Biochemist: The target is a nitroreductase from Streptomyces, possibly a single domain of it.

Target sequence: MTDTIHDNPTPWVADHIRRFEETGGHPRPGVADLLLTTRGRRSGLLRRTALAYVRDGDAYVLTASNAGADRHPSWYLNLLAIPEVTLQVGGATFPATASESARLWPAVVDAMPSYAAYRTATTRKIPLVLVTPTRRAS

Starting binder sequence: GVELALVEIKSPSGNVKRVIVDANKPTIVEFEGKRFKLEPDLDDWDEEEDEDTAAMVLIDIETGYPQPYIVSAKRIRLAQ

The predicted pose of the binder on its target:
């Protein structure tokens, strides 16, 4: 029947999602945030988390910084395997398709200067993901 | 056994702090004059992980959000 969405249970993420819902998509000042739902690459379960984003035209740029951890976040690994995702921006929820793009780092750093530290200090390359709303042929 | 993690935190300025914490509970850590909460990351339950790897995240207590610090953690196992 209806697929259950499983929110990331990590306490700070759960708090962030709660604030996102309570504020109509504006959990914190000065940062553009969205909710991302991916499908678990092993479990098949719908997984939802909350991320900062930067716009690139009609698309949304996500940074797989994983809060500074030296491993990729689950949402990134999920969308590599299953690129069809769902975004919620403000009150709007819509399907989208993910792809990887490294060219957008300057835009990410311009919008979120603190993210420069992730890029230079970590031993892993931090992926950028371009998430484009799904187009329909008319 | 006791589940401990050795956590290395690297600040944007290049300073490093190393702590041993309970891998399953939050710990308050001071670093560079700020207080942080070092807590388990619970977002990996549908993927396989190296048994020696611990998943931890560093949260700025004042904001409730992660900061751009680099965090690595390894599980420490005590002998029987």
């Amino acid at each position: 029947m209806t697929d259950t969405i499983h929110d990331n249970p990590t306490p700070w993420v759960a708090d962030h999602i709660r604030r996102f819902e309570e504020t109509g998509g504006h959990p914190r000042p000065g940062v553009a945030d969205l909710l991302l739902t991916t499908r678990g690459r092993r479990s098949g379960l719908l997984r939802r988390t909350a991320l900062a984003y930067v716009r690139d035209g009609d698309a949304y740029v996500l940074t797989a910084s994983n809060a500074g951890a030296d491993r990729h976040p689950s949402w990134y690994l999920n969308l590599l395997a299953i690129p069809e995702v769902t975004l919620q921006v403000g009150g709007a929820t819509f399907p989208a398709t993910a792809s990887e793009s490294a060219r957008l780092w300057p835009a990410v750093v311009d919008a979120m200067p603190s993210y420069a530290a992730y890029r230079t200090a970590t031993t892993r390359k931090i992926p950028l993901v371009l998430v484009t709303p799904t187009r329909r042929a008319s | 056994g006791v589940e401990l993690a050795l956590v290395e935190i690297k600040s944007p300025s290049g300073n490093v702090k190393r702590v041993i914490v309970d891998a399953n509970k939050p710990t308050i850590v001071e670093f560079e004059g700020k207080r942080f909460k070092l807590e388990p990351d619970l977002d990996d339950w549908d993927e396989e992980e190296d048994e020696d790897t611990a998943a931890m995240v560093l949260i700025d207590i004042e904001t409730g959000y992660p900061q751009p610090y680099i965090v690595s953690a390894k599980r420490i196992r005590l002998a029987q």

Structural biologist: All the structures and outcomes here are computed predictions, and none has been tested experimentally.

Biochemist: The first step mutates D to S at position 44, in a binder loop where the aspartate only grazes target S74. Is the variant predicted to bind more tightly than the starting design?

Structural biologist: No, predicted binding is weaker, and no reliable pose emerges. So light a contact doesn't explain the loss. The starting design remains our template.

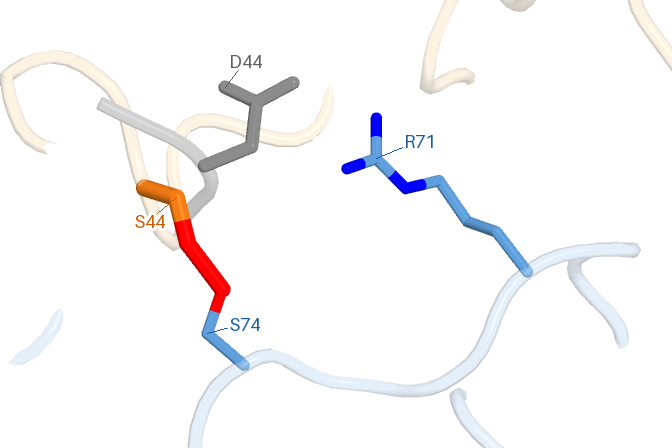
D to S at position 44 is shown near target R71 and S74, with the old side chain gray, the new one orange and target residues blue. In every panel, a dashed line is a polar contact in that particular model; the text follows the consensus of the predictions, so the two can differ.

Biochemist: Take the same aspartate beside target S74, now D to H at position 44. Does that raise, lower or preserve predicted binding?

Structural biologist: It lowers it sharply, again with no dependable pose. Both replacements remove a negative charge, which may matter near target R71.

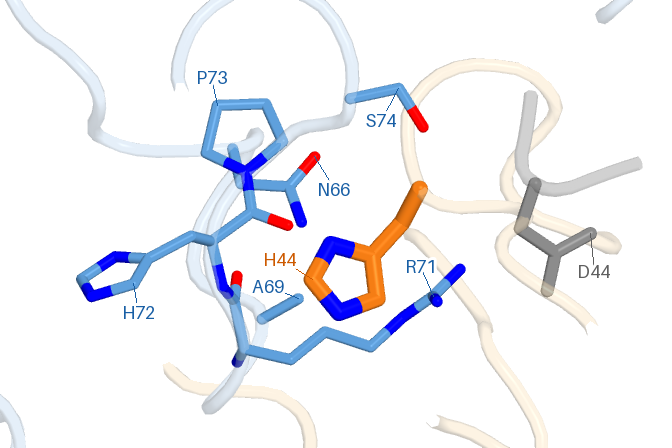
D to H at position 44 is overlaid on the template's pose, with target N66, R71, H72 and S74.

Biochemist: Next is E to V at position 39, a binder strand residue resting on target P11. Up, down or flat?

Structural biologist: Down, in the prediction, and the binder's placement is uncertain. Valine may lack the reach or the charge this site needs.

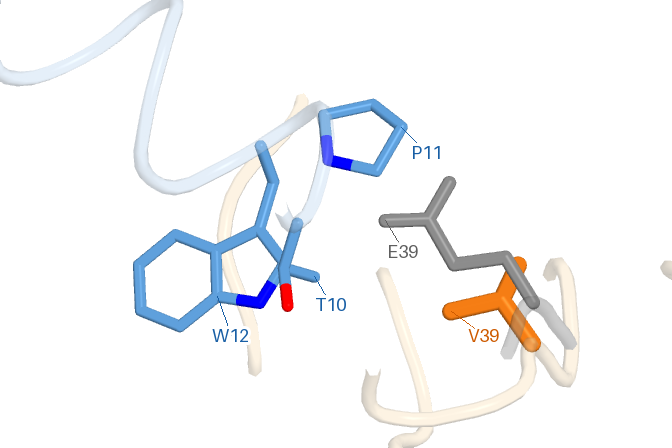
E to V at position 39 is shown with target T10, P11 and W12.

Biochemist: What about P to T at position 68? That binder loop proline lies against target S114 and Y118. Do we expect tighter binding?

Structural biologist: Yes, it is predicted to bind more tightly. Threonine keeps those contacts, adds target Y115 and hydrogen-bonds to the backbone of S114. Its hydroxyl probably anchors the loop to this helix as proline cannot. This becomes the template.

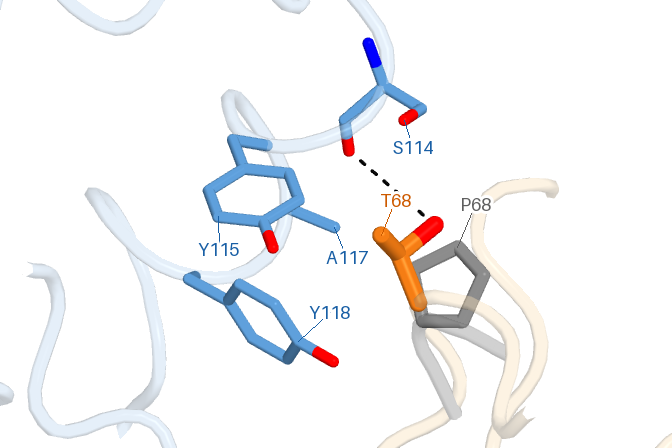
P to T at position 68 is shown with target S114, Y115 and Y118.

Biochemist: Now P to F at position 66, where the binder's loop meets target W12 and A67. Is modelled binding raised, lowered or preserved?

Structural biologist: Greatly lowered, without a trustworthy pose. Phenylalanine may be too bulky here, and the loop may need proline's rigidity.

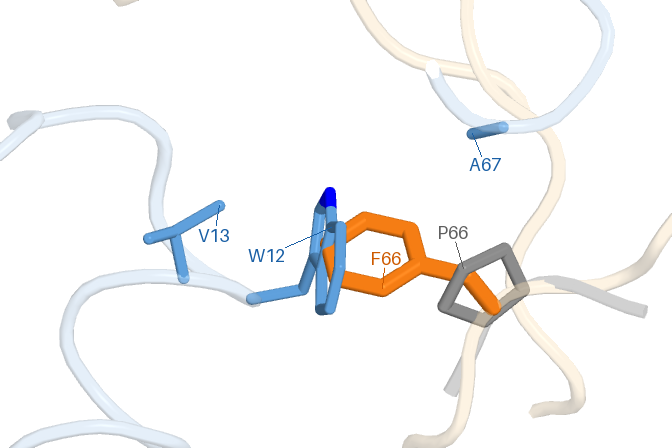
P to F at position 66 is overlaid on the template's pose, with target W12, V13 and A67.

Biochemist: Then D to R at position 41. This binder loop aspartate hydrogen-bonds to target T10 and forms a salt bridge with R71. Which way does the prediction go?

Structural biologist: Down. The arginine gives up both partners to lie against target N66, hydrogen-bonding to its side chain and backbone. Those bonds apparently don't compensate, and a positive charge probably sits poorly near target R71.

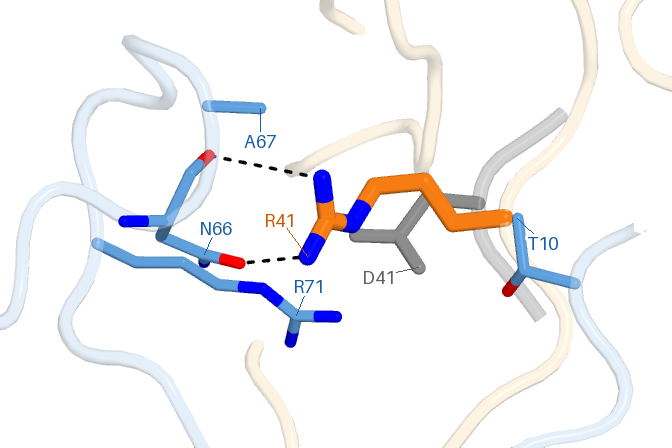
D to R at position 41 is shown with target T10, N66 and R71.

Biochemist: Consider A to E at position 55, a binder loop residue that just brushes target R71. Is predicted binding tighter than the template's?

Structural biologist: No, it's much weaker. The glutamate does contact R71 and form a salt bridge, but binder T68 loses its hydrogen bond to target S114. Fitting the larger side chain may shift the binder, so a new charge pair need not be a net gain.

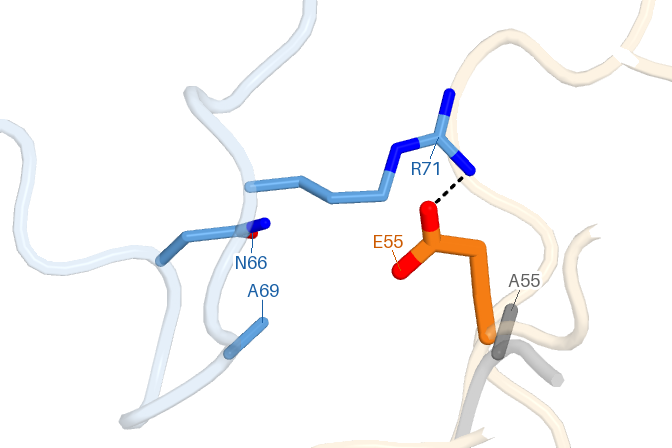
A to E at position 55 is shown with target N66, A69 and R71.

Biochemist: The next step is I to W at position 59, on a binder strand, where isoleucine presses against target W12. Does it raise, lower or preserve computed binding?

Structural biologist: It lowers it substantially, and the model finds no convincing arrangement. Several binder residues already surround W12, so there is probably no room for another large ring.

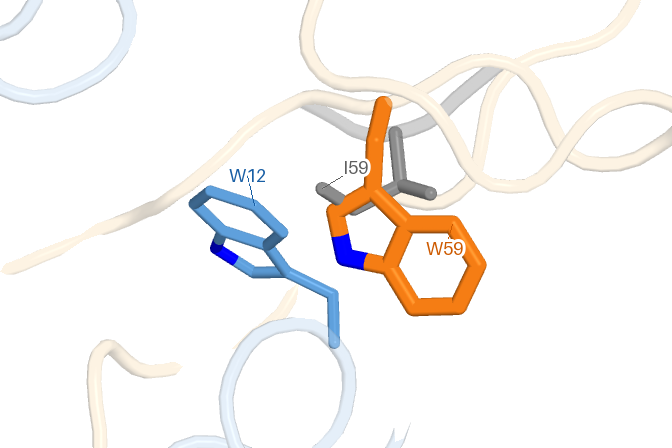
I to W at position 59 is overlaid on the template's pose, with target W12.

Biochemist: Back to the binder glutamate on target P11, with E to F at position 39. Up, down or flat?

Structural biologist: Predicted binding goes down. The ring settles on target T10 instead of P11. As with valine, a hydrophobic side chain seems a poor substitute.

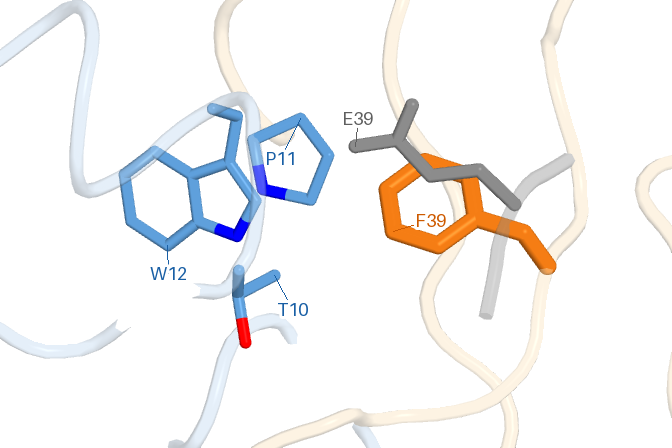
E to F at position 39 is shown with target T10, P11 and W12.

Biochemist: How about W to P at position 45? That binder loop tryptophan leans on target R47. Should the variant bind more tightly?

Structural biologist: Yes, the prediction is tighter. Proline's backbone hydrogen-bonds to target R41. Binder D46 gains a hydrogen bond to the backbone of target S43, binder E47 pairs with target R41, and binder S72 moves from touching target D70 to hydrogen-bonding with it. Proline may hold the loop in a shape that presents its acidic residues well. This is the new template.

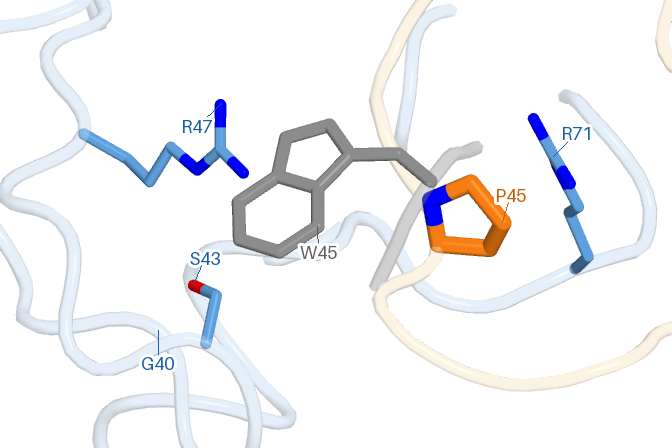
W to P at position 45 is shown with target G40, S43, R47 and R71.

Biochemist: Now V to T at position 57, a binder strand residue touching target A67 in this template. Is predicted binding raised, lowered or preserved?

Structural biologist: Lowered a great deal. Threonine contacts target W12 instead, and hydrogen bonds disappear from binder D43, Q67 and T68 to target S74, Y118 and S114, respectively. The two side chains are similar in shape, so the likely cost is a hydroxyl in a nonpolar spot.

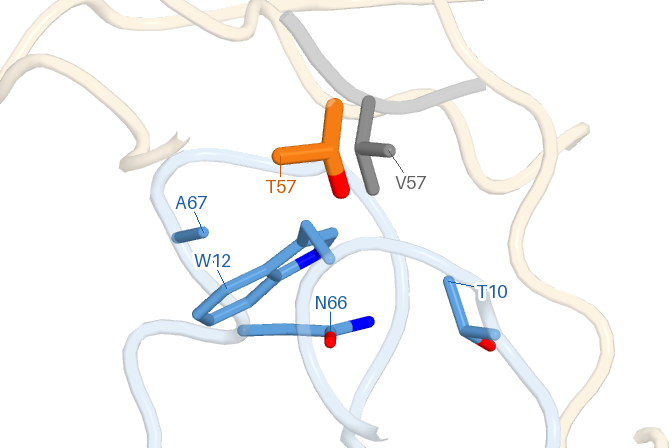
V to T at position 57 is shown with target W12, N66 and A67.

Biochemist: Next, D to G at position 46. This binder loop aspartate touches target R42 and hydrogen-bonds to the backbone of R41, R42 and S43. Up, down or flat?

Structural biologist: Far down, by prediction. Glycine scarcely reaches R42, and salt bridges vanish from binder D41, D44 and E47 to target R71, R47 and R41, respectively. New contacts elsewhere, including with target N8 and P9, don't make up for it. The carboxylate probably pins the whole loop.

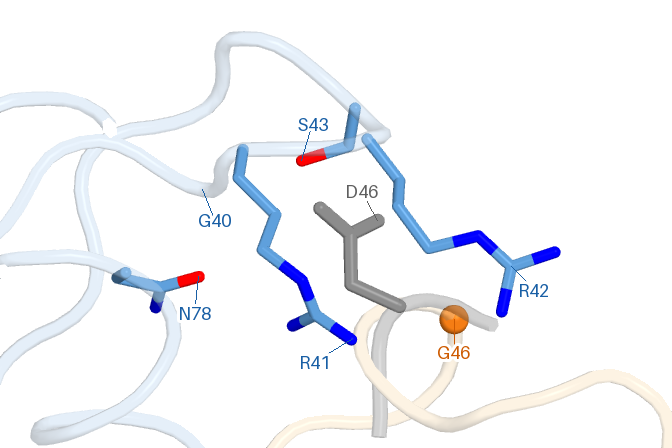
D to G at position 46 is shown with target R41, R42 and S43.

Biochemist: What of E to Q at position 39, again the binder residue on target P11? Is it expected to bind more tightly?

Structural biologist: No, predicted binding is far weaker, with no credible pose. Glutamine keeps the length but drops the charge, as valine and phenylalanine also do. That suggests the charge matters, though contact with P11 doesn't explain why.

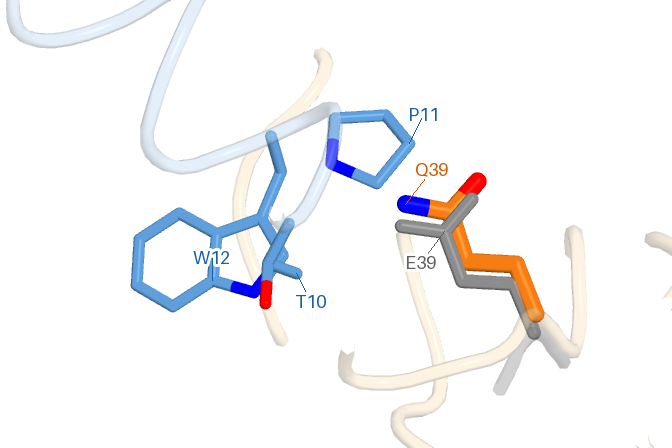
E to Q at position 39 is shown with target T10, P11 and W12.

Biochemist: Then Y to W at position 65. This binder loop tyrosine lies against target W12, H16 and R28 and hydrogen-bonds to H16. Does the mutation raise, lower or preserve modelled binding?

Structural biologist: It essentially preserves it. Tryptophan keeps those neighbors and reaches target R19, but the hydrogen bond to H16 goes, as does that from binder S72 to target D70. The broader ring may offset those losses. The template keeps tyrosine.

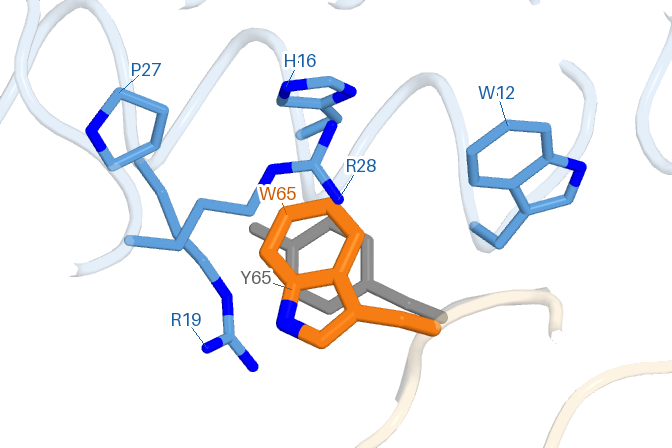
Y to W at position 65 is shown with target W12, H16, R19 and R28.

Biochemist: Consider I to P at position 70, where a binder strand nestles against target Y118, A121 and T123. Which way does predicted binding move?

Structural biologist: Steeply down. Proline retains only A121, and binder D46, Q67 and T68 lose hydrogen bonds to target S43, Y118 and S114, respectively. It probably both underfills the site and distorts the strand.

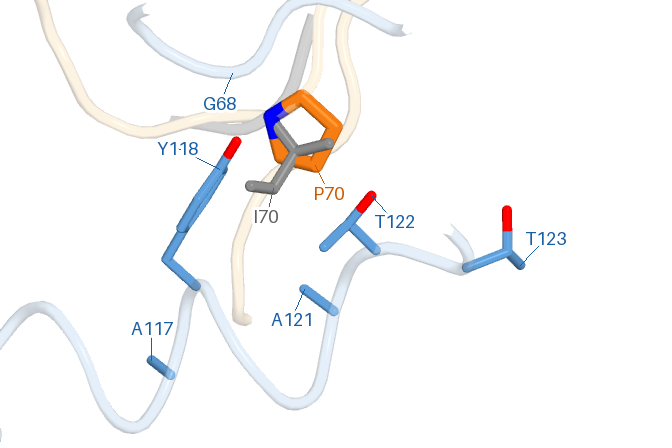
I to P at position 70 is shown with target Y118, A121 and T123.

Biochemist: Now D to E at position 46, the binder aspartate that hydrogen-bonds to the backbone of target R41 through S43. Does this bind more tightly than the template in the model?

Structural biologist: Yes, it is predicted to. Glutamate lies along target G40 and R41, hydrogen-bonds to the backbone of R42 and S43 and to the S43 side chain, and forms a salt bridge with target R47. The extra methylene seems to give the carboxylate useful reach. Nearby, binder D44 takes over from D43 in bonding to target S74, and binder T53 touches target R71 while D41 loses its salt bridge there. The mutation is kept.

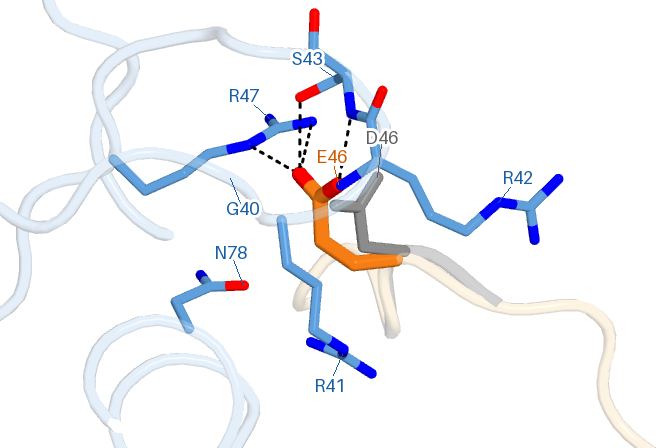
D to E at position 46 is shown with target G40, R41, R42, S43 and R47.

Biochemist: Which design comes out best overall?

Structural biologist: The one combining P to T at position 68, W to P at position 45 and D to E at position 46. It is predicted to bind far better than the start, and its interface is modelled with confidence.

Final binder sequence: GVELALVEIKSPSGNVKRVIVDANKPTIVEFEGKRFKLEPDLDDPEEEEDEDTAAMVLIDIETGYPQTYIVSAKRIRLAQ

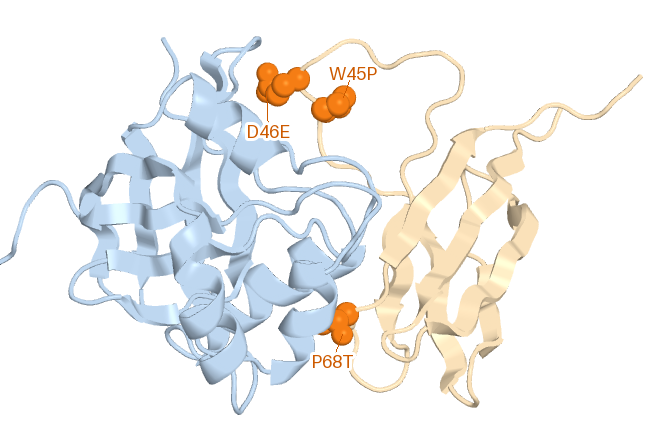
The whole final complex is shown with the target pale blue, the binder pale orange and the side chains that differ from the start as orange spheres.

Biochemist: So what does this target want from a binder?

Structural biologist: The predictions favor an acidic loop facing its arginines. Binder D44 and E46 pair with target R47, binder E47 with target R41, and binder E49 with target R71. Proline suits position 45, and glutamate does best of the residues tried at 46. Binder E39 and D41 are best left acidic beside target P11 and T10.

Around target W12, they favor compact nonpolar side chains, as in binder V57, I59 and P66, with tyrosine or tryptophan at 65. Along the target's surface from S114 to T123, they favor threonine at 68 for its hydrogen bond and isoleucine at 70 for its nonpolar fit.

They argue against removing the negative charge at binder positions 39, 41, 44 or 46, and against large rings at 59 or 66, a hydroxyl at 57, proline at 70 and glutamate at 55, even though that one forms a salt bridge.